Changes to a minibinder against a Pseudomonas type VI secretion effector

The target was a type VI secretion system effector from the Pseudomonas prophage PssSM-03.

Target sequence: MSFEAYLQIEGLPGETLSEGYENWIELQDFDLSASQTASATATSAGGATSGRAYLSDLLVRKPVDNATPKLHEACCSGKHFKQVSVHIFRAGDPKVKYLEIVLEEVIVSSFALTGNGDQSNAFPSELIALNYGRIKLIYSKQSRKTGQSAGQIAGGWDAISNKIYA

Starting minibinder: SNSIREQMRVLRRLSQLVFLRFEAARERLGGPGASPESKRRLLEALRREAAADPEIAELLRRFGPRYASYVDRKIQNLVRRQ

A model of the two together, with the target as the first chain:
């Protein structure tokens, strides 16, 4: 199953021409994870001293495009972005968005532009780490019979307040 | 040479390890304080904890010093956002 995802960083256009995603950034990969520390739970009386949830930075891989110089500058300056969105599609006919990642209070925490030393790859790519204060995941259900939208389920976390973010 | 996927895994693991040390340092210091002095003490403690972590040290040794900057940036962000 092929993968298709688009990234929007508020105020920082990319080069995507896809209908509905003009000037977004097309992604090659992403990685996101979360966990809760076991040591705080295992040794704490009643969980009262339980720590904060671990939230990874959002890691994305993208080709070099017109967003590249500004992303590097933003990493160096610590520029703050109010919102970043990733829209993820399952392959199909028609193609269907099934997951959205919405980040708030975002900083580019790492920028790496890597030339591929393997001869089979012609284009450099870059790895971006996005640190955020709040995250929301939105899953879009699809009817198995019609292929059309059948509702959404959302969940989120506010890492600044250490609370559910709706 | 490191592939992009390997770089992603290294950053992910370093971020996770730094967070574990952040929780340990915060717990040892009796929870978060909002004052600049409390944040400075936590920052110093977290830097010390991260420098002493053998898995962080091994990852930095194996994959190079560029990841040390990422570790320190993550430390600063965790302390700032608490």
């Amino acid at each position: 199953m092929s993968f298709e995802a688009y990234l929007q960083i508020e105020g920082l256009p990319g080069e995507t021409l896809s209908e509905g995603y003009e000037n977004w950034i097309e992604l090659q990969d992403f990685d996101l994870s979360a966990s809760q520390t076991a040591s705080a739970t295992a040794t704490s009386a009643g969980g009262a001293t339980s720590g904060r949830a671990y939230l990874s930075d959002l890691l994305v891989r993208k080709p070099v495009d017109n967003a590249t110089p500004k992303l590097h500058e933003a990493c160096c300056s610590g520029k703050h972005f109010k919102q970043v969105s990733v829209h993820i599609f399952r392959a199909g006919d028609p193609k269907v968005k099934y997951l959205e990642i919405v980040l708030e209070e975002v900083i580019v925490s790492s920028f790496a532009l890597t030339g591929n030393g393997d001869q089979s790859n012609a284009f450099p790519s870059e790895l971006i780490a996005l640190n955020y204060g709040r995250i929301k995941l939105i899953y879009s259900k699809q009817s198995r019979k019609t292929g059309q939208s059948a509702g959404q389920i959302a969940g989120g976390w506010d890492a600044i307040s250490n609370k559910i973010y709706a | 040479s490191n592939s992009i996927r390997e770089q992603m895994r290294v950053l992910r693991r370093l971020s996770q390890l730094v967070f574990l040390r952040f929780e340990a340092a915060r717990e040892r210091l009796g929870g978060p304080g909002a004052s600049p002095e409390s944040k400075r003490r936590l920052l110093e403690a977290l830097r010390r904890e991260a420098a002493a972590d053998p898995e962080i040290a091994e990852l930095l040794r194996r994959f190079g010093p560029r990841y040390a900057s990422y570790v320190d940036r993550k430390i600063q962000n965790l302390v700032r956002r608490q």

All structures and outcomes here were predicted by computation, and none was checked at the bench.

The first mutant carried F19L, in binder helix 1, where the phenylalanine lay against target loop residues T37, R52, A53 and Y54. It was expected to be a weaker binder than the starting design, which remained the parent. The mutant could not be placed on the target with confidence, so its contacts were unknown. Leucine is hydrophobic but lacks a flat ring, which probably mattered beside the target's arginine and tyrosine.

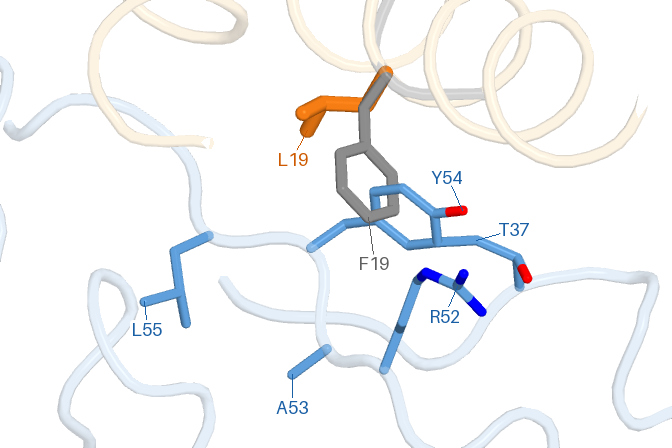
F19L near target T37, R52, A53 and Y54, with the old side chain in gray, the new one in orange and target residues in blue. Each close-up shows one of several predicted models, with close polar atoms joined by dashes; a bond that most other predictions lack is treated as absent in the text.

I4F, L11M and Q16E were made together in helix 1. I4 had rested on target R61 and T114, L11 on L59 and L127, and Q16 on Y54. This mutant was expected to be a stronger binder and became the parent. F4 kept the isoleucine's partners and reached target S125, M11 sat where the leucine had, and E16 only grazed target S35. Binder Q7 also met target L127. The larger ring may have covered the target's strands better, though the gain could not be assigned to any one change.

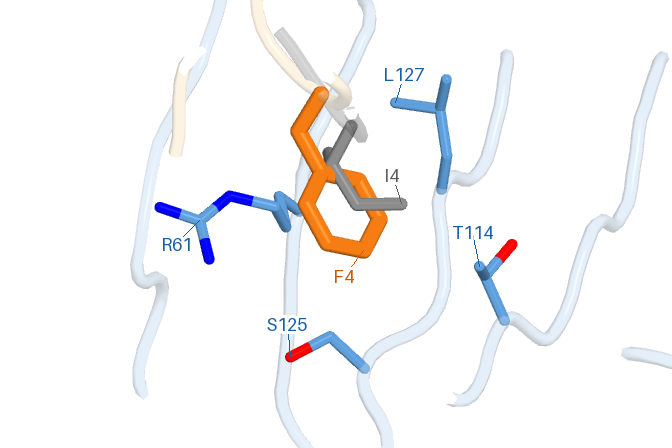
I4F with target R61, T114, S125 and L127.

F4M then replaced the ring lying on target R61, T114 and S125. A weaker binder was expected, and the parent kept F4. Methionine still touched R61 and T114, and traded S125 for L127. Polar contacts appeared further along the helix, including a salt bridge from binder E23 to target R52, without rescuing the mutant. A rigid aromatic face seemed to suit this patch better than a flexible chain.

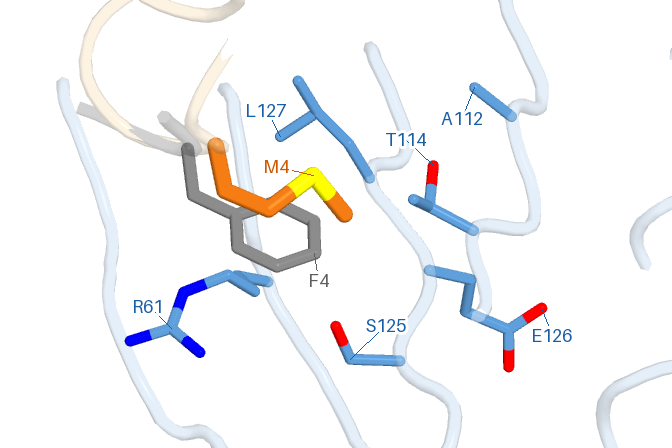
F4M with target R61, T114, S125 and L127.

S15G removed a helix 1 serine that had hydrogen bonded to target Y54 in the starting design but had no lasting partner in the parent. The mutant was expected to bind more strongly, so it became the new parent. G15 lightly brushed Y54, and binder R12 gained a hydrogen bond to target S33. Glycine usually costs a helix some stability, but here losing the side chain may have let the helix settle against the target.

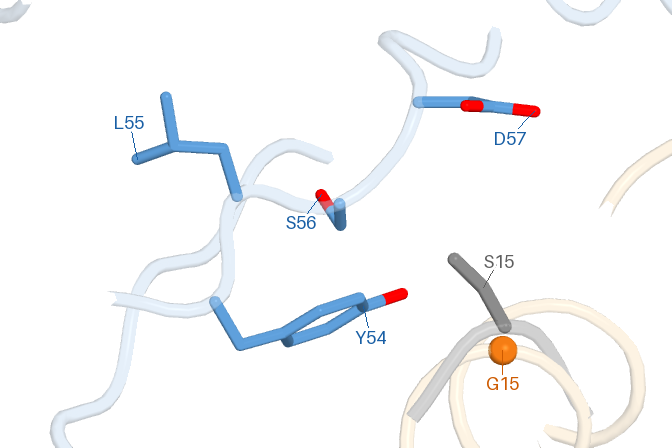
S15G beside target Y54, L55, S56 and D57.

In helix 4, R81H replaced an arginine that hydrogen bonded to target N131 and the backbone of E105 while lying against Y132 and G133. Binding was expected to weaken, and the change was dropped. Histidine made no persistent contact with the target, probably because it was too short to reach the arginine's partners.

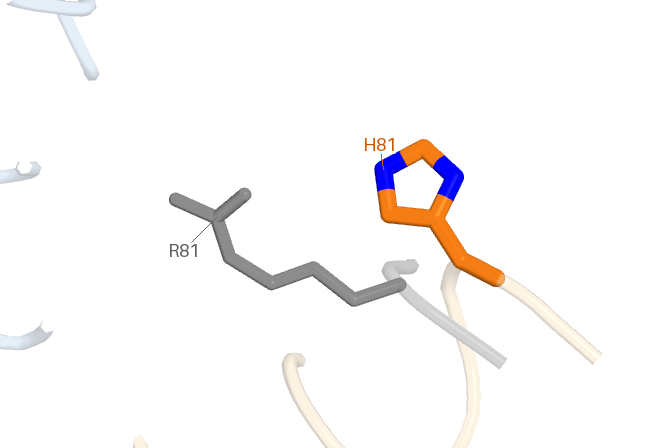
R81H, with the old binder laid onto the new pose and no target residue near enough to be drawn.

F19H put a different ring in place of the phenylalanine on target T37, R52, A53 and Y54. This mutant was expected to bind about as well as the parent, which was retained. Histidine lay against R52 and Y54 and hydrogen bonded to the R52 backbone. Taken with the leucine result, this suggested that a flat aromatic shape mattered more here than hydrophobicity alone.

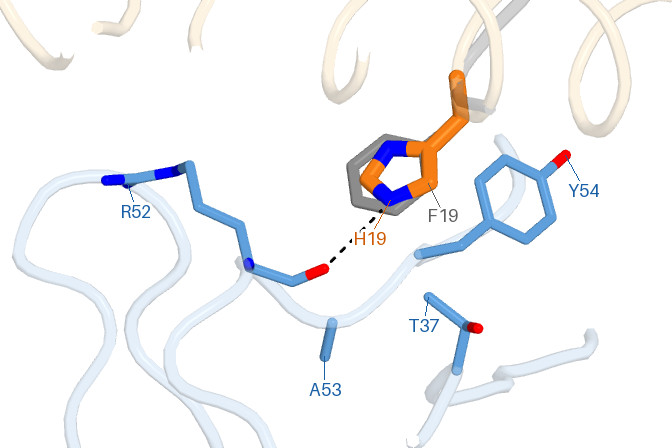
F19H with target T37, R52, A53 and Y54.

R5M changed a helix 1 arginine that made only glancing contact with target D29. The result was expected to be a weaker binder, and R5 stayed. Methionine found no regular partner, although binder Y70 picked up target A129. The arginine's faint contact hardly explained the loss, but its positive charge may have helped near the aspartate, since such attraction does not require close contact.

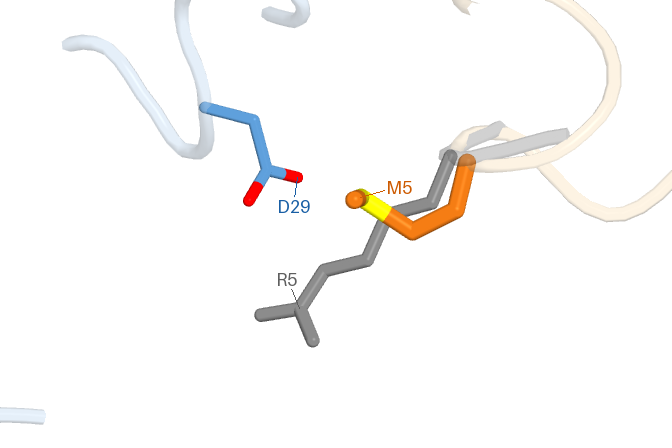
R5M near target D29.

The next mutant combined F4A and E27W in helix 1 with G30S in the following loop. In the parent, F4 covered target R61, S125 and L127, E27 touched T43, and G30 stood clear of the target. It was expected to be a much weaker binder and was discarded. A4 retained only R61, and neither W27 nor S30 engaged the target. Binder Q7 lost target L127, while binder R81 lost E105 and Y132. Removing the ring was a plausible cause, given F4M, but the other changes could have contributed.

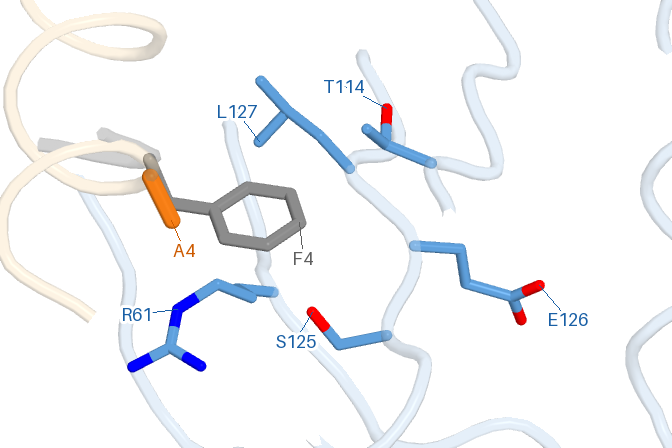
F4A with target R61, T114, S125 and L127.

R12S shortened a helix 1 residue that formed a salt bridge with target D31 and a hydrogen bond with S33. Weaker binding was expected, so the arginine was kept. Serine merely skimmed target S33, Y54, S56 and L59. It had neither the charge nor the length to pair with D31, which likely accounted for the loss.

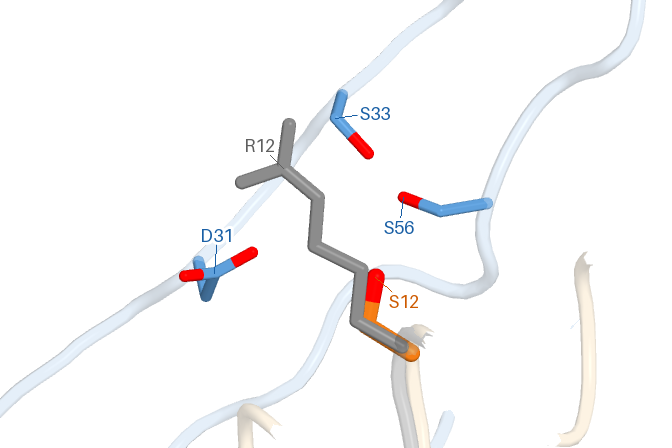
R12S with target D31, S33 and S56.

E23R reversed the charge of a helix 1 glutamate resting against target R52. Expected binding was essentially unchanged, and the parent stood. The new arginine left R52 and made only slight contact with target T37. The glutamate had not formed a salt bridge in this parent, so there may have been little to lose.

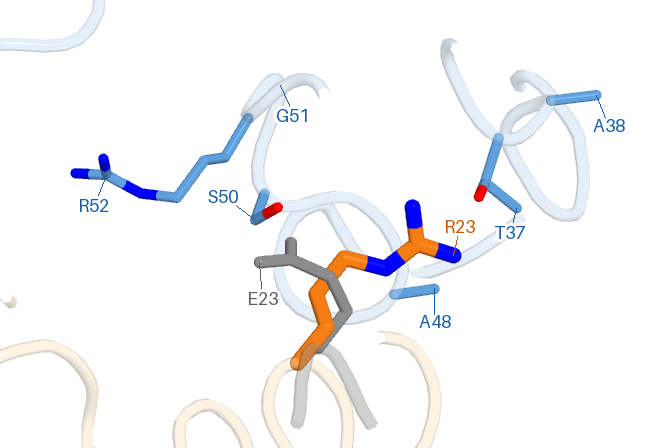
E23R near target T37 and R52.

K74Q, in helix 4, replaced a lysine that touched target Y54 and formed a salt bridge with D57. This mutant was expected to be a stronger binder and took over as parent. Glutamine hydrogen bonded to D57, while binder R12 exchanged its hydrogen bond to target S33 for a backbone hydrogen bond with Y54. A neutral amide may have satisfied the aspartate at a lower cost in shed water than a charged lysine, though the contacts alone did not explain the gain.

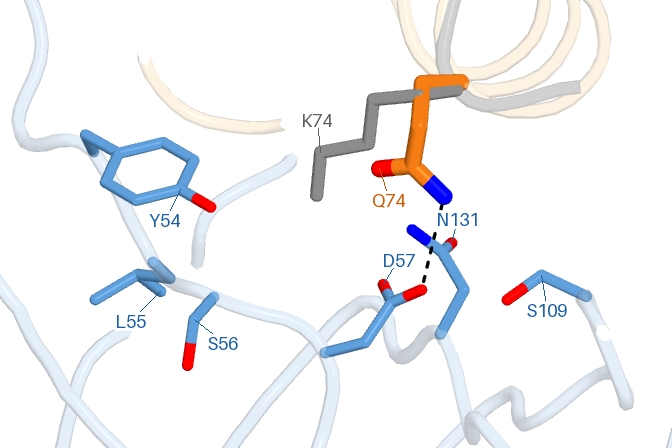
K74Q with target Y54, S56 and D57.

R81Y put a large aromatic residue in place of the arginine that hydrogen bonded to target E105 and N131 and leaned on Y132. It was expected to make a weaker binder and was not kept. Tyrosine lay against target G133 and I160 instead, while binder N77 gained a hydrogen bond to target S109 and binder R80 met I107. As with histidine, the arginine's hydrogen bonds were gone, and the new contacts apparently could not replace them.

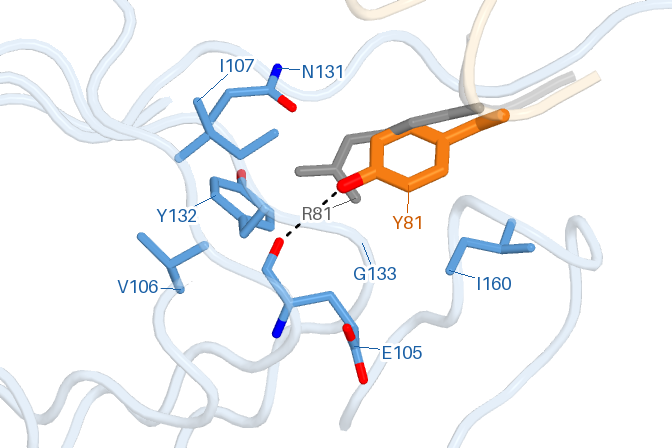
R81Y with target E105, N131, Y132, G133 and I160.

G31Q added a side chain to a binder loop position with no stable contact to the target. The mutant was expected to be neither stronger nor weaker, and the parent was left alone. Glutamine also stayed out of the interface, which probably explained why it made so little difference.

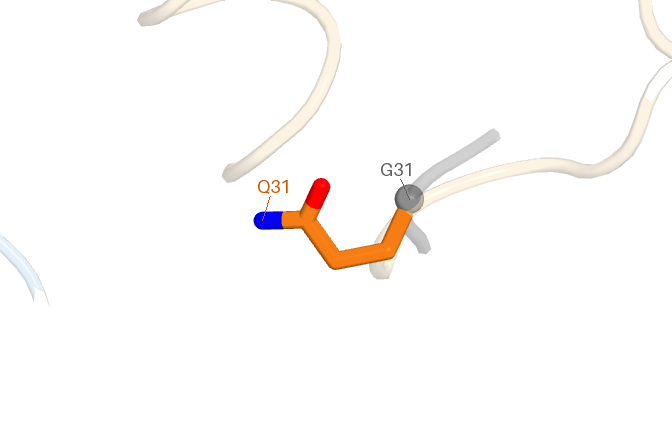
G31Q, with no target residue near enough to be drawn.

M8K, M11F and E23D were combined in helix 1. M8 had nestled among target D29, D31, L59, V60 and L127, M11 lay on L59 and L127, and E23 touched R52. The combination was expected to be a weaker binder, and none of it was carried forward. K8 formed a salt bridge with target D29 and kept both leucines, F11 added target S110, and D23 formed a salt bridge with R52. Helix 4 gained contacts too, but binder R12 lost its backbone hydrogen bond with target Y54. A charge or a bulkier ring beside the leucines might have been costly, but these changes were not tested separately.

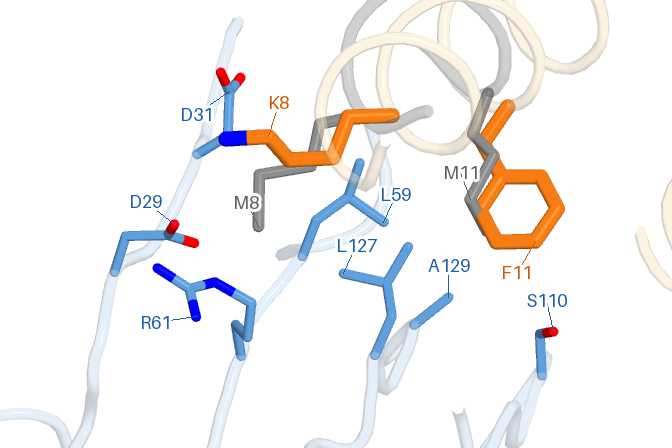
M8K and M11F with target D29, L59, S110 and L127.

Y70V, R80T and R81N shortened side chains along helix 4. Y70 had hydrogen bonded to target D57 and rested on S110, R80 had just reached I107, and R81 had engaged E105, N131 and Y132. A far weaker binder was expected, and the parent was retained. None of the new residues held on to the target, the binder shifted, and helix 1 lost contacts with target Y54 and R52. Helix 4 therefore seemed to help position the whole binder. Losing R81 probably contributed, but the share of each change was unknown.

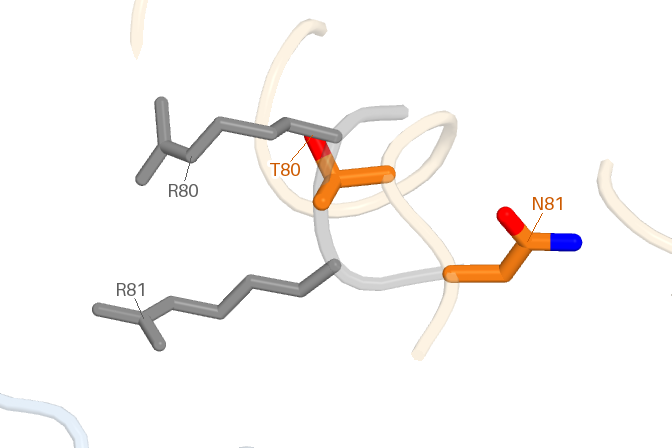
R81N and R80T, with the old binder laid onto the new pose and no target residue near enough to be drawn.

The best design carried I4F, L11M, S15G, Q16E and K74Q. It was expected to be a much stronger binder than the starting design, and its interface was predicted with confidence.

Final sequence: SNSFREQMRVMRRLGELVFLRFEAARERLGGPGASPESKRRLLEALRREAAADPEIAELLRRFGPRYASYVDRQIQNLVRRQ

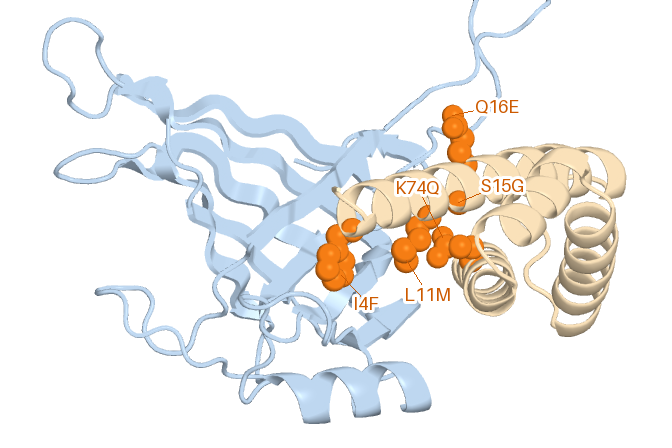
The final complex, with the target in pale blue, the binder in pale orange and the side chains that differ from the start as orange spheres.

For this target, the predictions favored an interface carried by binder helices 1 and 4. On helix 1, they preferred phenylalanine at position 4 against target R61, T114, S125 and L127, and an aromatic ring at 19 against R52 and Y54. Methionines at 8 and 11 covered target L59 and L127, although neither was tested alone. Arginines at 5 and 12 formed salt bridges with target D29 and D31 in the best design, and glycine was preferred to serine at 15, beside Y54.

On helix 4, the predictions favored glutamine over lysine at 74, facing target D57, and arginine at 81, reaching N131 and the backbone of E105. Binder Y70 also hydrogen bonded to D57, and binder R73, which was never varied, held the backbone of target C75 and V108. Binder positions 23 and 31 tolerated the single changes tried. The predictions argued against giving up the rings at 4 and 19, removing the arginines at 5, 12 and 81, or shortening several helix 4 side chains at once. New salt bridges or extra contacts did not by themselves mean stronger predicted binding.